# Reading a minibinder interface on a cyclic nucleotide-binding protein

The surface covered by this 90-residue minibinder consists of several strands, their adjoining loops and the N-terminal helix of a cyclic nucleotide-binding protein from Alphaproteobacteria. All structures and binding outcomes here are computed, and none is measured.

Target sequence: MQLTLEKILVLKNVPLFAGVPESALSDFIAASEEIAAMVGSDIIKEGEMWSDMYVILQGQVRLHKNGKTFKEFSTNDIFGELGALDPAPSDVTVTATDDTMMFKISGEALYRLMNEHKSLERSIIVSLCRHLRAANAAGLT

Starting binder sequence: MELKEVGKTIFYLYIQLKKSKKDVDPELLKELREIARKEMTQDDNFLVISIEGAKKFLEVLKKAIDSSPNPEKFREYYEIAKEELEEAER

The two are predicted to dock like this:
Amino acid sequence: MQLTLEKILVLKNVPLFAGVPESALSDFIAASEEIAAMVGSDIIKEGEMWSDMYVILQGQVRLHKNGKTFKEFSTNDIFGELGALDPAPSDVTVTATDDTMMFKISGEALYRLMNEHKSLERSIIVSLCRHLRAANAAGLT
Amino acid sequence: MELKEVGKTIFYLYIQLKKSKKDVDPELLKELREIARKEMTQDDNFLVISIEGAKKFLEVLKKAIDSSPNPEKFREYYEIAKEELEEAER
């Protein structure tokens, strides 16, 4: 496929990959599965093992349970890094709210890339710290 | 038999044309939506489309791209999808 350069350019707009060299982005693309979801399809169903991280190339998804939306993610957003790093059954359903293309990477592949690319590992650690701070700010500690 | 790789490239093109919808003939965009709805099936993480469905979609995609203000923007993706379809037919 002749789209790799464009995919690298898209990933450069993703905050997780800020400061990550192009060689690491190329390795991420090679280790990832490119997936498509038509609007209305479920990417992860409540109760299913969530063990993958997703990077939205174009589109939009929502995380929801019992008719309530908790979070929406759109183009250039990442979701599921906690599931990739610490797999567990999902507490929510993830549904495409627009026609969506994403990269999907397994936790196993993500750990390999982190081991090979310290810049990526650092970015993932920072992402986790930011999520923890956001959770603490919501008054849950 | 059915095309996962061509389906992804075709779907990406369709998404890009929808982003540029004010520059695209609305009747062609409507036709593309109907073909996608009718011919594309979600199979877990992948979209599945028949060879015949992919041919129909590519024909209308080409018309939409050629009639747009900047057809060069989409040409590379179109040629990739066309080549993928031709490989699948062999």

Each mutant is made from the best design so far and compared with it.

## The binder's first helix

What does Y12W, which enlarges an aromatic side chain, do? Predicted binding is improved. The tyrosine only grazes target E6 and M101, whereas tryptophan rests against target L57, Q58 and M101. Its larger ring probably covers nonpolar surface that tyrosine reaches poorly. Y12W is carried forward.

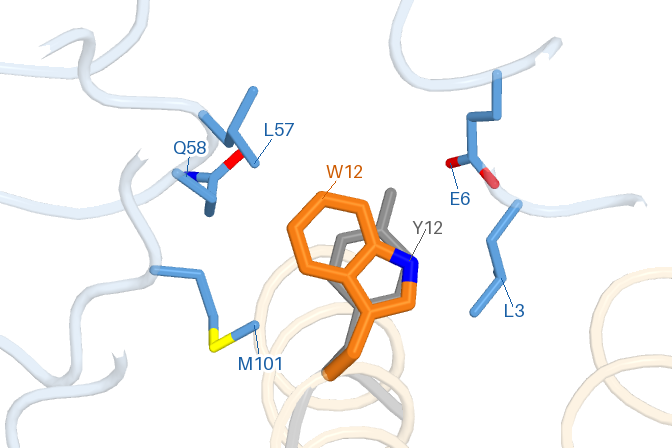
Y12W near target L57, Q58 and M101, with the old side chain gray, the new one orange and target residues blue. Each close-up shows one of several predicted models, with close polar atoms joined by dashes; only those that persist from model to model count as bonds in the text.

How does the smaller ring of W12H fare? It is predicted to be deleterious. Histidine gives up all three of tryptophan's partners and just brushes target E34, while binder F46 loses touch with target E33. The site appears to reward a broad hydrophobic ring, and W12 stays.

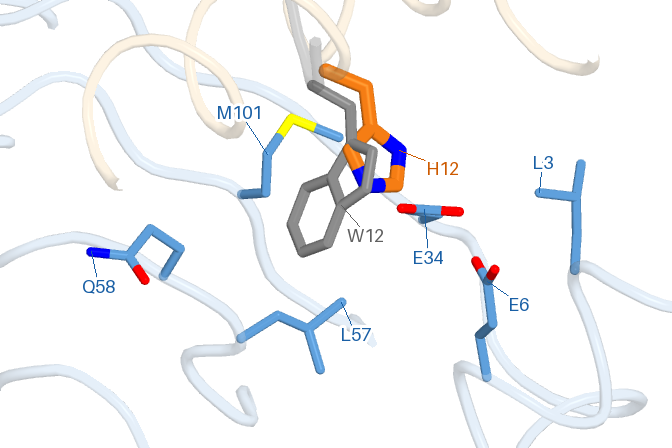
W12H with target E34, L57, Q58 and M101.

Further along the helix, what follows from K19H? Predicted binding is unchanged. Both residues lie against target Q58, and histidine adds a hydrogen bond to target D98, while binder E76 loses contact with target Q2. An extra hydrogen bond need not bring a net gain, and K19 remains.

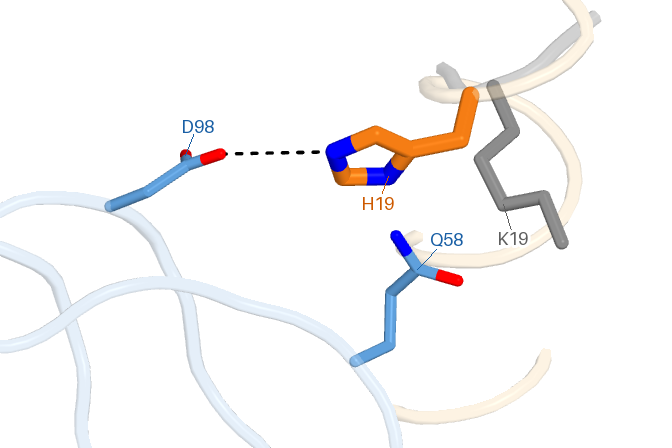
K19H beside target Q58 and D98.

What happens with I15W+K18R? This mutant is predicted to bind far more weakly and is set aside. Before the change, I15 fits against target Q58, D99 and M101, and K18 forms a salt bridge with target D99. Afterward, the binder cannot be placed reliably, so its new contacts are unknown. Crowding by tryptophan is plausible, but neither mutation is tested alone.

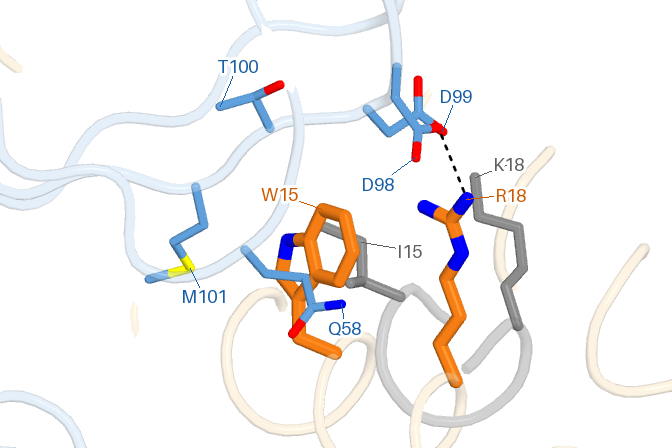
I15W+K18R near target Q58, D98, D99 and M101.

Does exchanging one basic residue for another in K8R matter? It is predicted to be neutral. Arginine leans on target E34 just as lysine does, suggesting that either long, positive side chain suits this acidic neighbor. The design keeps K8.

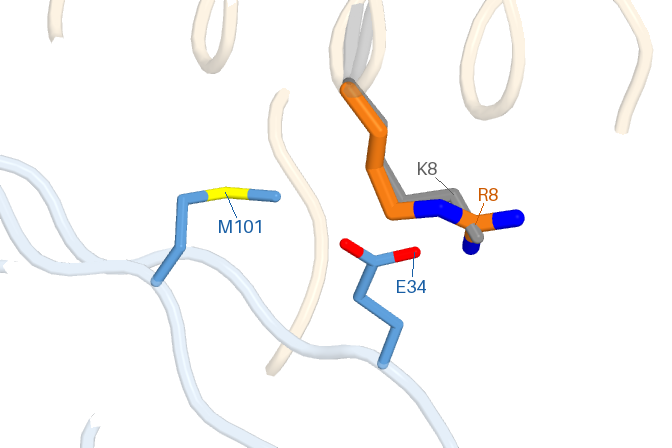
K8R with target E34 and M101.

## Around the target's I35–M38 segment and beyond

What comes of L47Y+E76F, in the binder's second strand and fourth helix? Predicted binding is reduced, and neither is kept. L47 touches target A36 and M38; tyrosine retains only M38, adding a hydrogen bond to its backbone. F76 lacks the contact E76 makes with target Q2.

Elsewhere, binder K8 gains target M101 and binder F46 gains target I35, but binder F11 loses M101 and binder Q42 loses its hydrogen bonds to the target backbone. That rearrangement may explain the cost, though it cannot be assigned to either mutation.

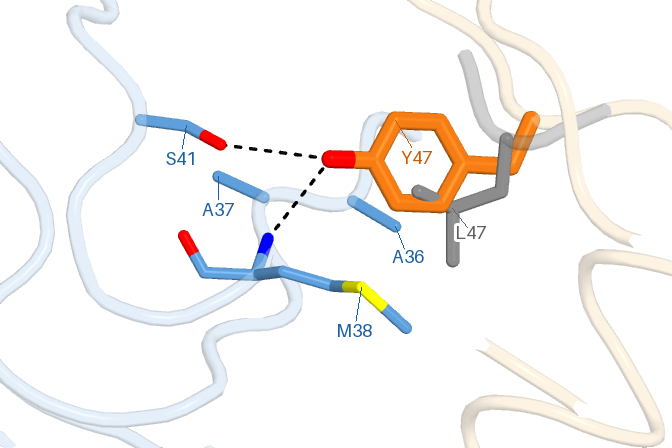
L47Y near target A36, A37, M38 and S41.

What is the effect of F11L, in the first helix? It is predicted to destabilize the complex. Phenylalanine spans target A36, A37, M38, D99 and M101, while leucine reaches only D99. A new salt bridge from binder R33 to target D99 evidently does not make up for the ring's broad coverage, so F11 stays.

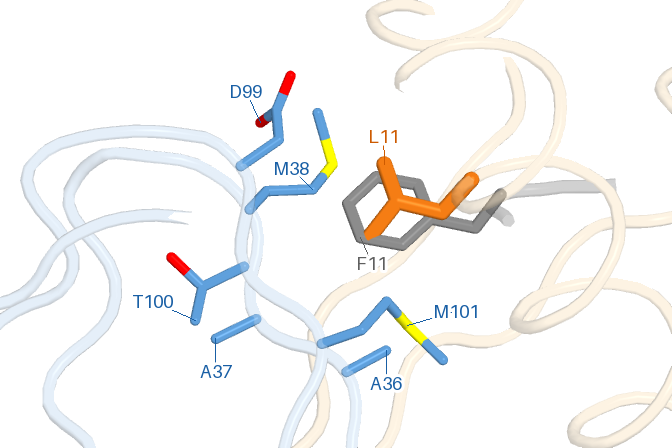
F11L among target A36, A37, M38, D99 and M101.

Over in the third helix, does D66E make a difference? It is predicted to be harmless, with no benefit either. Neither residue makes a lasting contact with the target, and the charge is the same. D66 is retained.

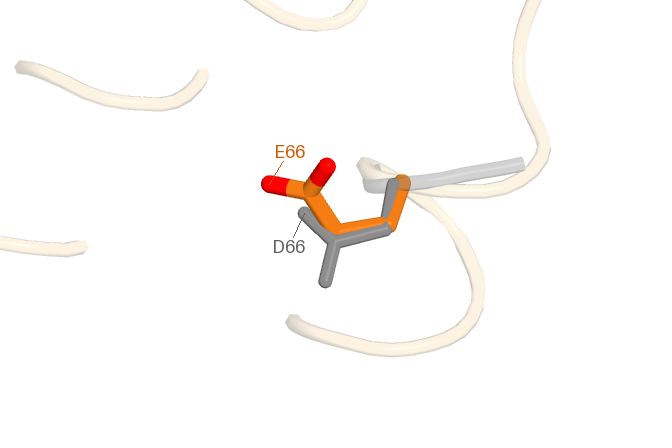
D66E, with no target residue close enough to be drawn.

How does K8R+Q42L perform? The pair is predicted to be very harmful and is dropped. R8 preserves the contact with target E34. In the binder's first strand, Q42 hydrogen-bonds to the backbone of target A36 and M38 and sits against target A37 and S41, whereas leucine merely skims A36 and S41.

Because K8R alone is neutral, Q42L is the likely cause. Glutamine's amide can both donate and accept hydrogen bonds, which suits exposed backbone groups, and leucine's side chain can do neither.

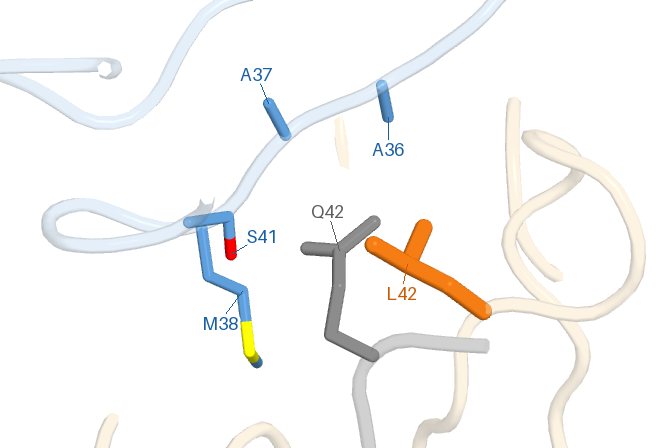
Q42L with target A36, A37, M38 and S41.

## The target's N-terminal helix

What results from V48L+I80K, in the binder's second strand and fourth helix? This mutant is predicted to bind more tightly, and both mutations are carried forward. Position 48 has no persistent target contact before or after. In the preceding model I80 scarcely meets target Q2, whereas K80 settles against target L3. Lysine's hydrocarbon stem can pack on leucine while its charge stays in water. L48 might instead act within the binder, and no mutant separates the two.

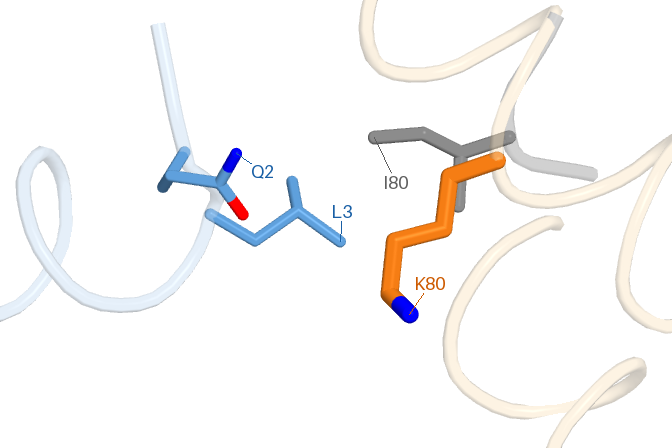
I80K near target Q2 and L3.

And what of K19N+E76L? Predicted binding is about the same, so neither is adopted. Like lysine in this model, N19 touches and hydrogen-bonds to target Q58. E76 contacts target M1 and hydrogen-bonds to the backbone of target Q2, while leucine simply rests on Q2. Both positions seem tolerant, although opposing effects could cancel.

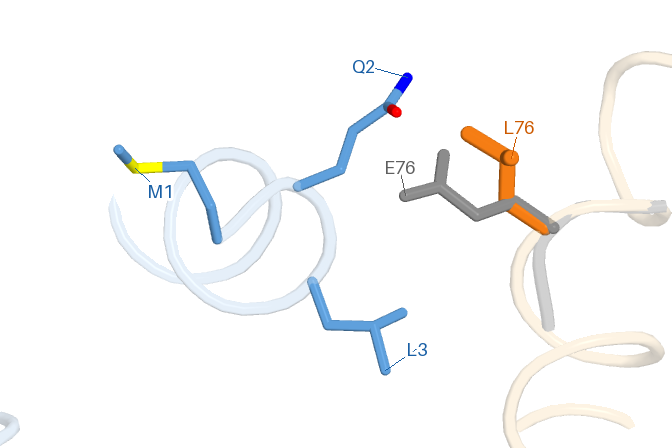
E76L beside target M1, Q2 and L3.

## The binder's second helix, first strand and following loop

What does N45W do in the loop? Predicted binding is sharply reduced, and N45 stays. Tryptophan preserves asparagine's contact with target I35 and its backbone-to-backbone hydrogen bond with target A36, and adds target D42 and I43. However, binder F11 loses target M101 and binder Q42 loses target S41. The bulky ring may nudge the binder out of position, though these contacts only partly explain so large a drop.

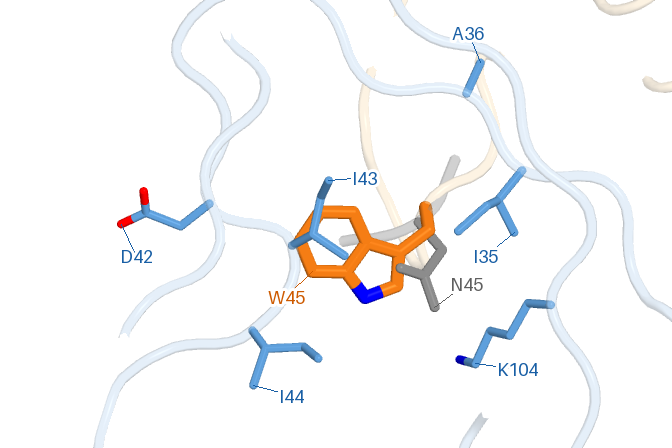
N45W with target I35, A36, D42 and I43.

How does A36K in the binder's second helix turn out? It is predicted to be beneficial. Alanine hardly reaches target M38, but lysine lies along target M38 and D99 and forms a salt bridge with D99. Binder M40 also gains contact with target M38. A long stem with a positive tip seems well matched to a methionine beside an aspartate. A36K joins the best design so far.

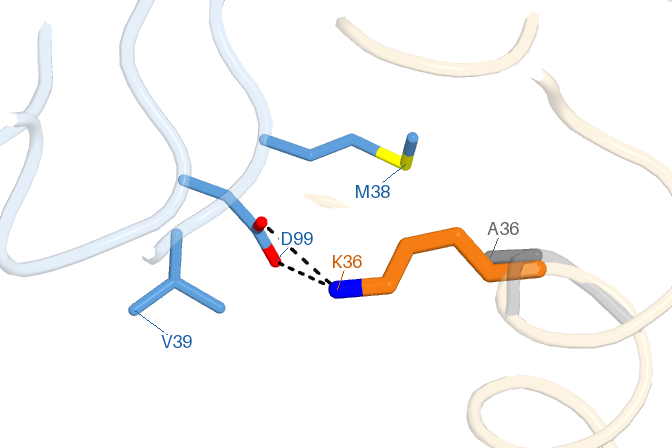
Binder A36K near target M38, V39 and D99.

What happens when Q42P puts proline in the first strand? The mutant is predicted to bind more weakly and is not kept. Proline touches only target M38, giving up glutamine's two hydrogen bonds and its contacts with target A37 and S41. Binder M40 also leaves target M38. The missing amide is again a likely reason.

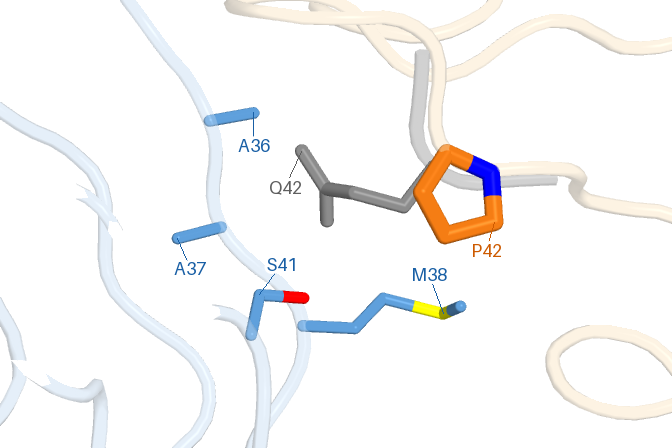
Q42P with target A36, A37, M38 and S41.

Back in the loop, what does the negative charge of N45E do? Its predicted effect is neutral, so N45 remains. Glutamate trades the contact with target I35 and the backbone bond with target A36 for a salt bridge to target K104, while approaching the like-charged target E33. Binder K8 loses its salt bridge with target E34, and binder F11 loses target M101. Gains and losses may balance, and the backbone bond appears replaceable.

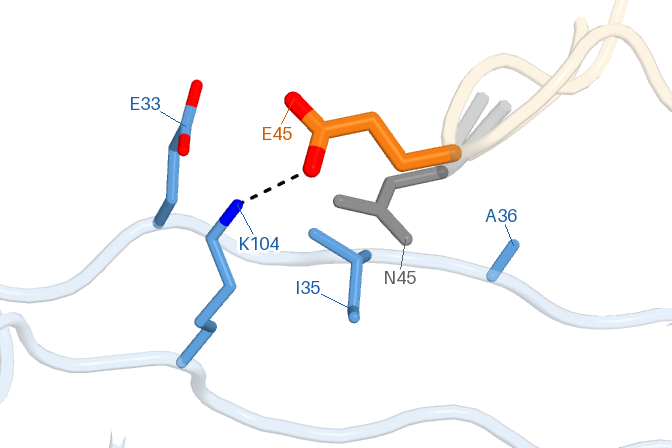
N45E among target E33, I35, A36 and K104.

How does the branched side chain of Q42I fare? It is predicted to be strongly deleterious and is discarded. Isoleucine sits against target A37 and M38 but makes neither of glutamine's hydrogen bonds. Binder F11 also loses target A37, and binder N45 loses its backbone bond with target A36, suggesting that the disturbance spreads.

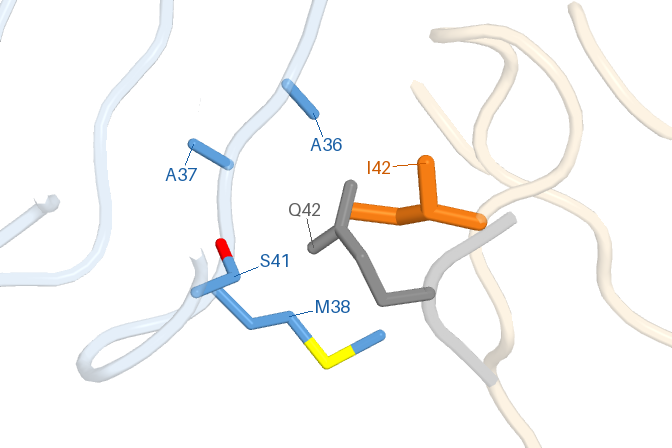
Q42I beside target A36, A37, M38 and S41.

What about an aromatic ring there, in Q42F? It is predicted to destabilize the complex greatly, and Q42 stays. Phenylalanine covers target A36, A37 and M38 without the hydrogen bonds. Binder K8 loses its salt bridge with target E34 and its contact with target M101, and binder M40 loses target M38. Every replacement tried at position 42 lacks the amide, though the contacts do not show why proline costs least.

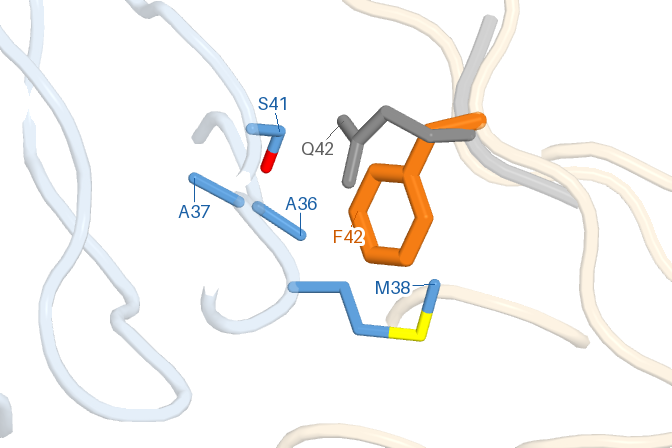
Q42F with target A36, A37, M38 and S41.

## What the target wants from a binder

The best design overall carries Y12W+A36K+V48L+I80K. Its complex is confidently modelled, and its predicted binding is greatly improved over the start.

Final binder sequence: MELKEVGKTIFWLYIQLKKSKKDVDPELLKELREIKRKEMTQDDNFLLISIEGAKKFLEVLKKAIDSSPNPEKFREYYEKAKEELEEAER

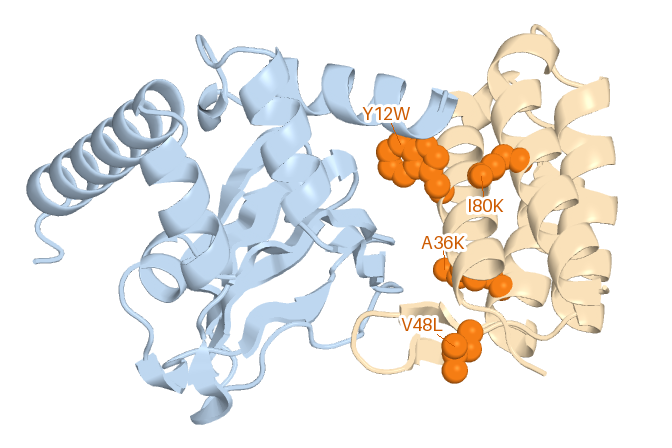
The whole final complex, with the target pale blue, the binder pale orange and side chains that differ from the start as orange spheres.

The predictions favor glutamine at binder position 42, hydrogen-bonded to the backbone of target A36 and M38. They also favor large aromatics in the first helix: F11 across target A36–M38, D99 and M101, and W12 against target L57, Q58 and M101.

Positive charge suits the acidic target loop, where binder K36 pairs with D99 and binder K18 with D98 and D99. Binder I15 and L47 supply compact nonpolar packing, though both are changed only in pairs. Binder Y77 and K80 cover target L3, with K80 supported only alongside L48. Binder positions 8, 19 and 66 tolerate the substitutions tried, and position 45 accepts asparagine or glutamate.

The predictions argue against nonpolar residues at binder position 42, smaller side chains at 11 or 12, tryptophan at 45, and the pairs I15W+K18R and L47Y+E76F.